Side-chain edits in a nanobody against an MPN domain-containing protein

The target was an MPN domain-containing protein from Chloroflexota, and the sequence used may represent only one domain of it. The site was a largely nonpolar patch formed by helices, strands and loops, with polar and acidic residues around it. All structures and binding effects described here were computed, and none was measured in a laboratory.

Target sequence: MKISRRELLLIKQHAEFETPNECCGILGGKNNQVKNVYQIDNVVASPTRYLMDPEQQLKATLDLENRGLEIIGFYHSHTNSEAYPSSTDVRMAVQSGWLDILYILISVKDSEVKAYKIESNGEIIEQDVIICDD

Starting nanobody sequence: QVQLVESGGGLVRPGGSLRLSCAASGSISSFLFMGWYRQAPGKQRELVARISIGGSTNYADSVKGRFTISRDNAKNAVYLQMNSLKPEDTAVYYCNAGGDIFGEDSYWGQGTQVTVSS

Co-folded model of the target and the binder:
């Protein structure tokens, strides 16, 4: 995954601001390069779960499409655990069919950001996070 | 109450074509995503294709170049044109529609059988 320092900071600040609740969002881009970050409200307001606001999902999807971008990833935070997909995260990825896409985890506890791909069999493959200055 | 009704399944020879249709009834809301999943016997349900309200598409690798998804937002309808069908495409095909990217609170059709056999 290629991401700018500014984009990475937006994700980290979102995770810190929403503590103790999980934050979530959508990454728009091309060719594994993030071009826009869409911060989305977590409508369940929970430290252990997230559900993206439906209206904000719609607005983000229309905006990225109007910019000629694709959904290339999703992010969410873990407030009290490591930056690694939970069993629930894996199930959501496999059942929804959002495969070959970036799953970015922010651990608030560990101050850590990691990127993963989740395969159809549930296998979790860590991806490099490459800082690309704009 | 929203109901999704699929049609267009059937038996076809390898290399043949089918067109699946799905329409939502009882809903006045536009769906962020509509799409098709399939489930073969003994396998997990898998995404075949999805299309956003704005027309962006996503396809499983196994169907790229052979299948084309389209939608009619005014009718809340989604279509799957399936060309160059293979025995591996044999499955029950399910229509799906919802406002959540991960399928929370989404609606599912009852399924339509597609069988590709010599």
């Amino acid at each position: 995954m290629k991401i700018s320092r500014r984009e990475l900071l937006l994700i980290k600040q979102h995770a810190e601001f929403e503590t103790p609740n999980e934050c979530c969002g959508i990454l728009g881009g091309k060719n594994n390069q993030v071009k826009n970050v869409y911060q989305i409200d977590n409508v369940v307001a929970s430290p252990t779960r997230y559900l993206m606001d439906p209206e904000q999902q719609l607005k983000a999807t229309l905006d990225l499409e109007n910019r000629g971008l694709e959904i290339i990833g999703f992010y969410h935070s873990h407030t009290n655990s490591e930056a690694y997909p939970s069993s629930t995260d894996v199930r959501m990825a496999v059942q929804s069919g959002w495969l070959d896409i970036l799953y970015i985890l922010i651990s608030v506890k560990d101050s850590e950001v990691k990127a993963y791909k989740i395969e159809s069999n549930g296998e979790i493959i860590e991806q490099d996070v490459i800082i690309c200055d704009d | 109450q929203v109901q999704l009704v699929e049609s267009g399944g059937g038996l076809v020879r390898p290399g043949g074509s089918l067109r699946l249709s799905c329409a939502a009834s009882g809903s006045i809301s536009s769906f962020l995503f509509m799409g098709w999943y399939r489930q073969a016997p003994g396998k997990q349900r898998e995404l075949v294709a999805r299309i956003s309200i704005g027309g962006s598409t996503n396809y499983a690798d196994s169907v790229k170049g052979r299948f084309t998804i389209s939608r009619d937002n005014a009718k809340n309808a989604v279509y799957l044109q399936m060309n160059s069908l293979k025995p591996e495409d044999t499955a029950v095909y399910y229509c799906n529609a919802g406002g959540d990217i991960f399928g929370e609170d989404s609606y599912w059709g009852q399924g339509t059988q597609v069988t590709v056999s010599s």

Residues are numbered sequentially along each chain, without an antibody numbering scheme. In the starting model, the binder's CDR3 residues I101 and F102 lay against target residues including M52, F74 and W98. CDR1 met target Q57, L58, T61 and W98, while CDR2 reached target L58, L62 and E65. Each candidate carried one edit to the template, meaning the best design up to that point.

With I101F, predicted binding deteriorated versus the template. The isoleucine had touched target I26, M52, Q57, F74 and W98, with backbone hydrogen bonds to Q57 and W98. Phenylalanine kept these and reached target I71, but binder D100 lost its hydrogen bond to target Q57, and binder F102 left target M52. The larger ring may have displaced its neighbours.

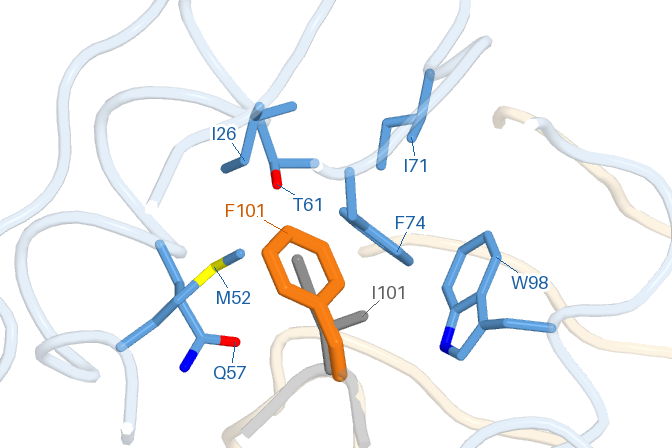
I101F with target I26, M52, Q57, F74 and W98, showing the old side chain in gray, the new one in orange and target residues in blue. Here and below, any dashes link polar atoms that lie close in one sampled model; the text follows the consensus of the predictions, so the two can differ.

By the prediction, I101N was a large loss for binding. The candidate could not be placed reliably on the target, so its contacts are unknown. Asparagine is near isoleucine in size, but its polar amide was probably a poor match for nonpolar surroundings such as target I26, M52 and F74.

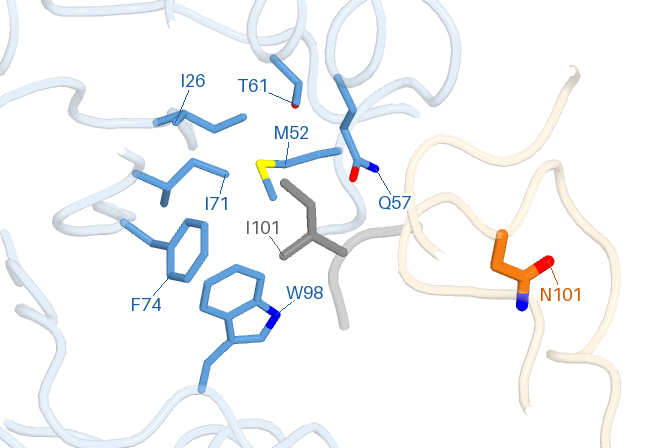
I101N, laid onto the template's pose, with target I26, M52, F74 and W98.

Modelled binding after S56Y was much weaker. This CDR2 serine had touched target E65 and hydrogen-bonded to it, whereas tyrosine retained only the contact. Beyond the missing bond, a bulky ring may have been hard to accommodate so close to the glutamate.

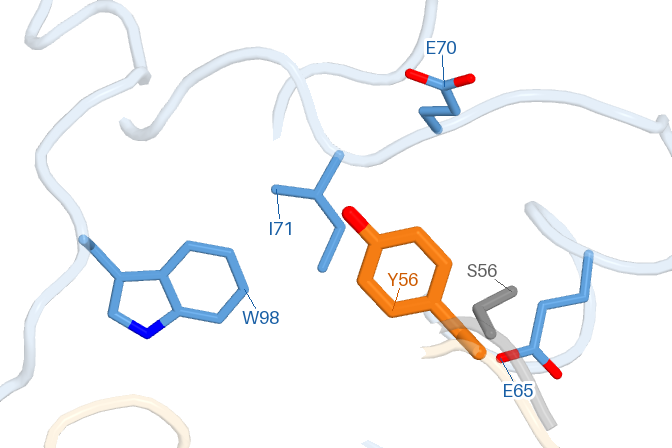
S56Y with target E65, E70, I71 and W98.

G54F yielded a binder predicted to grip the target far less firmly than the template. The CDR2 glycine had only grazed target L62 and E65, and the candidate had no dependable bound arrangement. The loop may need glycine's backbone freedom, or there may have been no room for a ring.

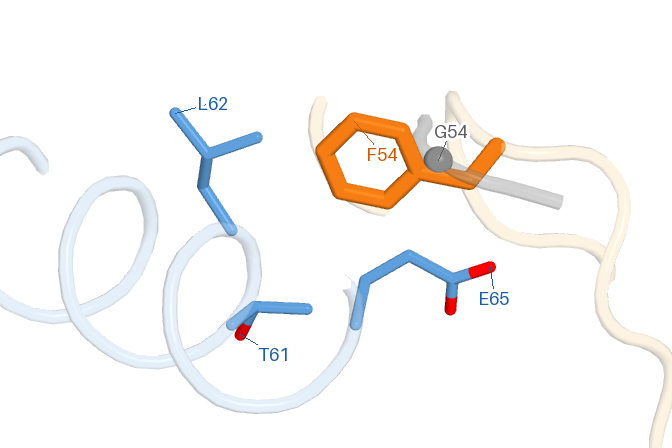
G54F with target T61, L62 and E65.

Given N58K, computed binding rose. The CDR2 asparagine had made no consistent target contact, while the long, positive lysine formed salt bridges with target E70 and D100, a plausible source of the gain. Elsewhere, binder F33 gained contact with target T61 and I71, and the hydrogen bond from binder Y37 moved from the backbone of target S96 to that of G97. Binder L47 left target G97, and binder R50 lost its bond to the target S96 backbone. This candidate became the template.

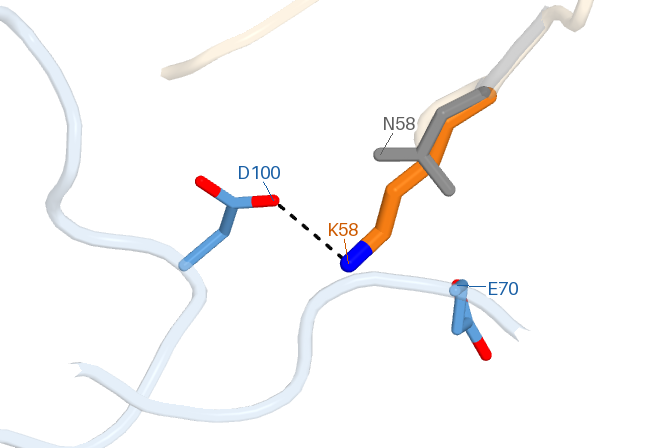
N58K with target E70 and D100, the earlier binder laid onto the new pose.

Once F102Y was in the sequence, predicted affinity was much lower. The CDR3 phenylalanine had nestled among target Y50, M52, F74, M92, S96 and Y103, but tyrosine touched only target L51. The pocket apparently could not house the added hydroxyl, which needs both space and a hydrogen-bonding partner.

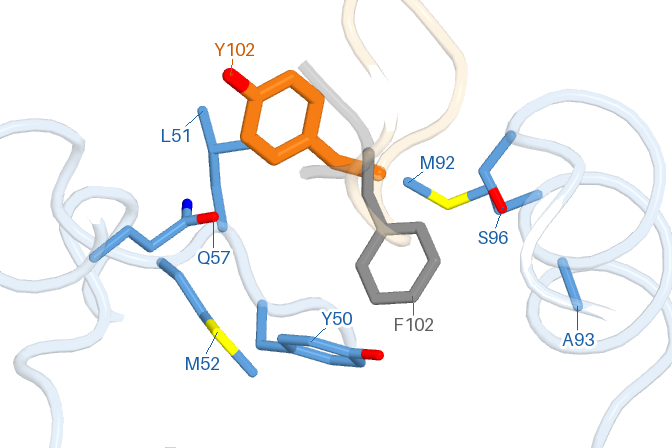
F102Y with target Y50, L51, M52, M92 and S96.

With F33G, computed binding deteriorated sharply versus the template. The CDR1 ring had rested against target T61, I71 and W98, and without it no trustworthy complex emerged. Removing the side chain presumably left a gap in the nonpolar interface.

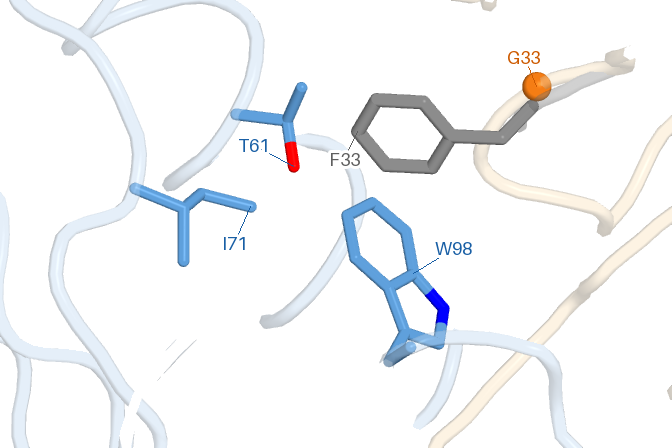
F33G with target T61, I71 and W98.

In the model, I101L made little difference to binding. Leucine kept contact with target F74 and W98 and the backbone hydrogen bond to Q57, trading side-chain contact with M52 and Q57 for I26 and I71. Binder S106 gained target Q95, while binder L47 left target D100 and binder F102 left target Y103. These exchanges seemed to balance, and the template kept isoleucine.

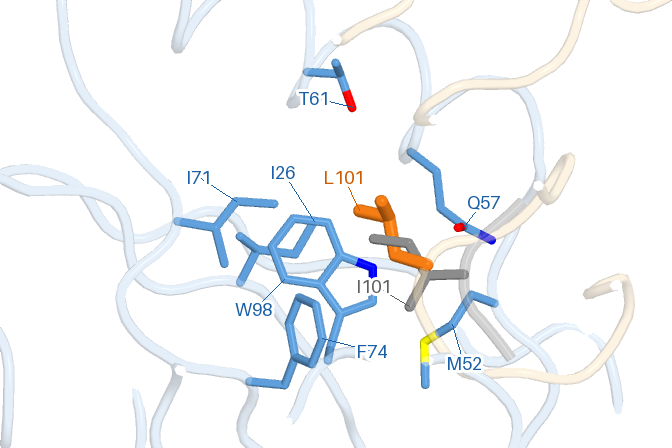
I101L with target I26, M52, Q57, I71, F74 and W98.

Predicted binding after S106N was stronger. At this CDR3 position, serine and asparagine both only brushed target Q95 and S96, so the contacts did not explain the gain. The edit was carried into the template.

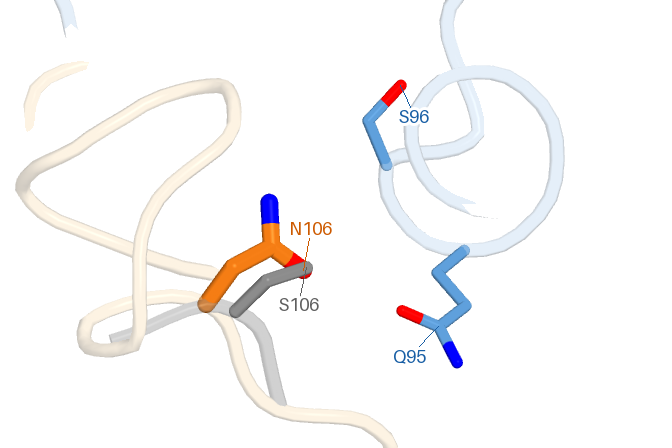
S106N with target Q95 and S96.

I101L, now applied to the template containing N106, yielded a binder expected to hold the target far less firmly. Leucine preserved the isoleucine's contacts with target Q57, F74 and W98 and added I26, but binder F102 lost contact with target F74. Its different branching may have disturbed that neighbour, although so small a change hardly accounts for the size of the loss. An edit tolerated in one background thus fared poorly in a nearly identical one.

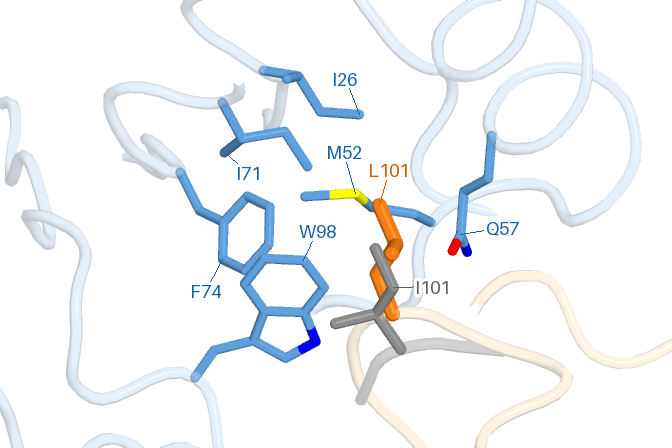
I101L in the N106 background, with target I26, Q57, F74 and W98.

Given F102L, modelled binding dropped steeply. Leucine still touched target F74 and Y103 and picked up W98, but lost Y50, M52, M92 and S96. Binder K58 also lost its salt bridge to target E70. Together with the tyrosine result, this suggested a pocket closely matched to phenylalanine, which leucine underfilled.

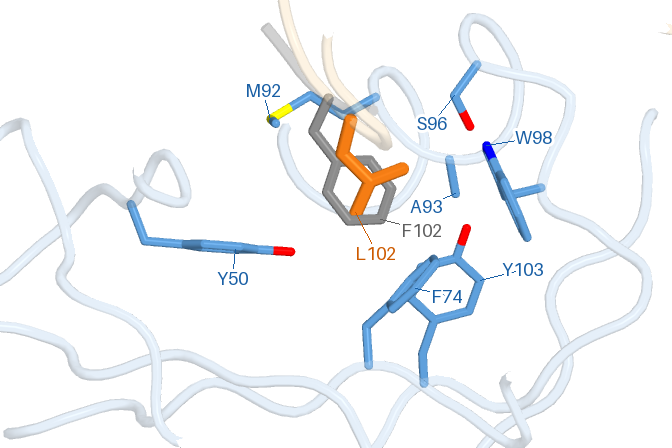
F102L with target Y50, F74, M92, S96, W98 and Y103.

Once F33V was in the sequence, computed affinity was far lower. As with glycine, the candidate's position on the target was left uncertain. Valine is nonpolar but probably too short to span target T61, I71 and W98 as the ring had.

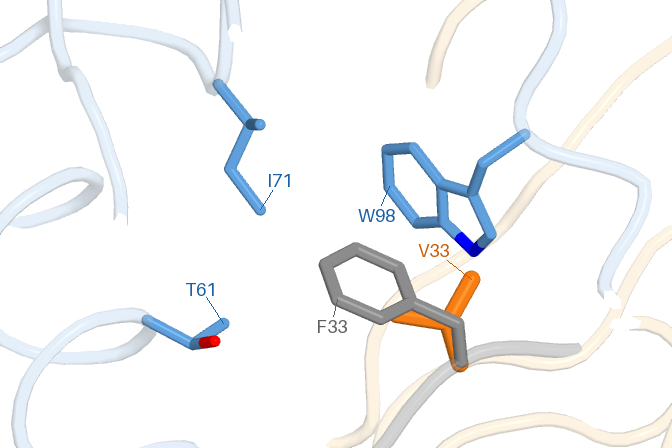
F33V, laid onto the template's pose, with target T61, I71 and W98.

With G98Q, predicted binding improved over the template. The CDR3 glycine had lacked a lasting target contact, whereas glutamine hydrogen-bonded to target W98 and the backbone of target S96. Binder D100 also came against target P54, and binder N106 bonded to the backbone of target Q95. The amide appeared to make use of polar groups bordering the nonpolar patch, and the candidate became the template.

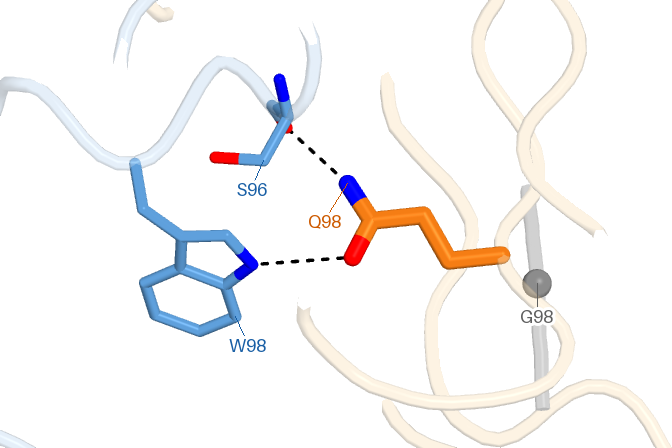
G98Q with target S96 and W98.

By the prediction, D100E was neutral for binding. The binder's CDR3 aspartate had lain against target P54, while the longer glutamate, with the same charge, only skimmed target P54 and Q57. That proline contact seemed to matter little, and the template was unchanged.

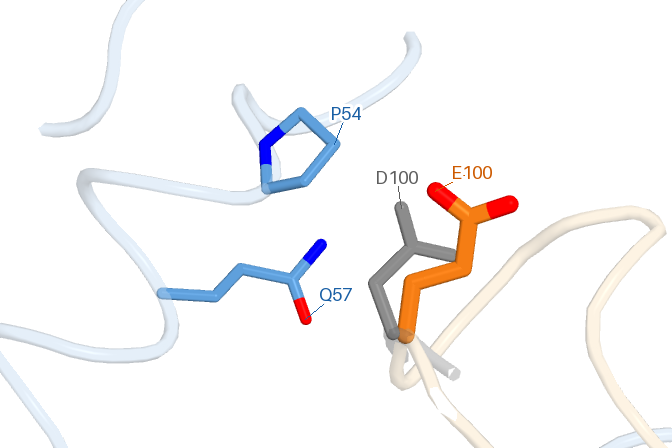
Binder edit D100E with target P54 and Q57.

Modelled binding after S56G was about the same. Glycine gave up the hydrogen bond to target E65 and scarcely reached it. The bond therefore looked dispensable, which pointed to bulk as the likelier reason for the earlier loss with tyrosine. The template kept serine.

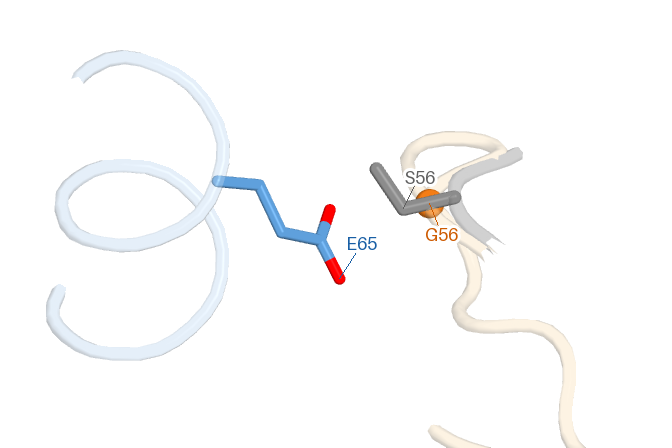
S56G with target E65.

The best design overall combined N58K, S106N and G98Q. Its predicted binding was far better than that of the starting nanobody, and its interface was modelled with confidence.

Final nanobody sequence: QVQLVESGGGLVRPGGSLRLSCAASGSISSFLFMGWYRQAPGKQRELVARISIGGSTKYADSVKGRFTISRDNAKNAVYLQMNSLKPEDTAVYYCNAQGDIFGEDNYWGQGTQVTVSS

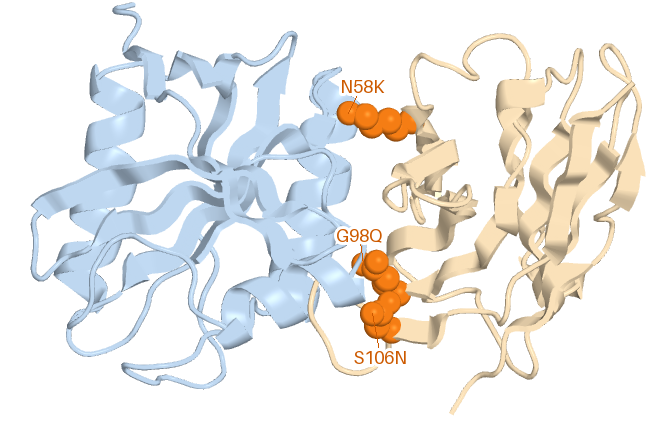
The final complex, with the target in pale blue, the binder in pale orange and the side chains that differ from the start as orange spheres.

Against this target, the predictions favored a closely fitted nonpolar core: binder F33 against target T61, I71 and W98, binder I101 against target M52, F74 and W98, and binder F102 in the pocket lined by target Y50, M52, F74, M92 and Y103. Around that core, they favored a positive side chain at binder position 58 for target E70 and D100, and amides at binder positions 98 and 106 for target W98 and the backbone of Q95 and S96. Binder position 56 accepted serine or glycine, and position 100 either acidic residue. They disfavored bulky rings at binder positions 54 and 56, small side chains at 33, tyrosine or leucine at 102, and asparagine or phenylalanine at 101, where even leucine was unreliable.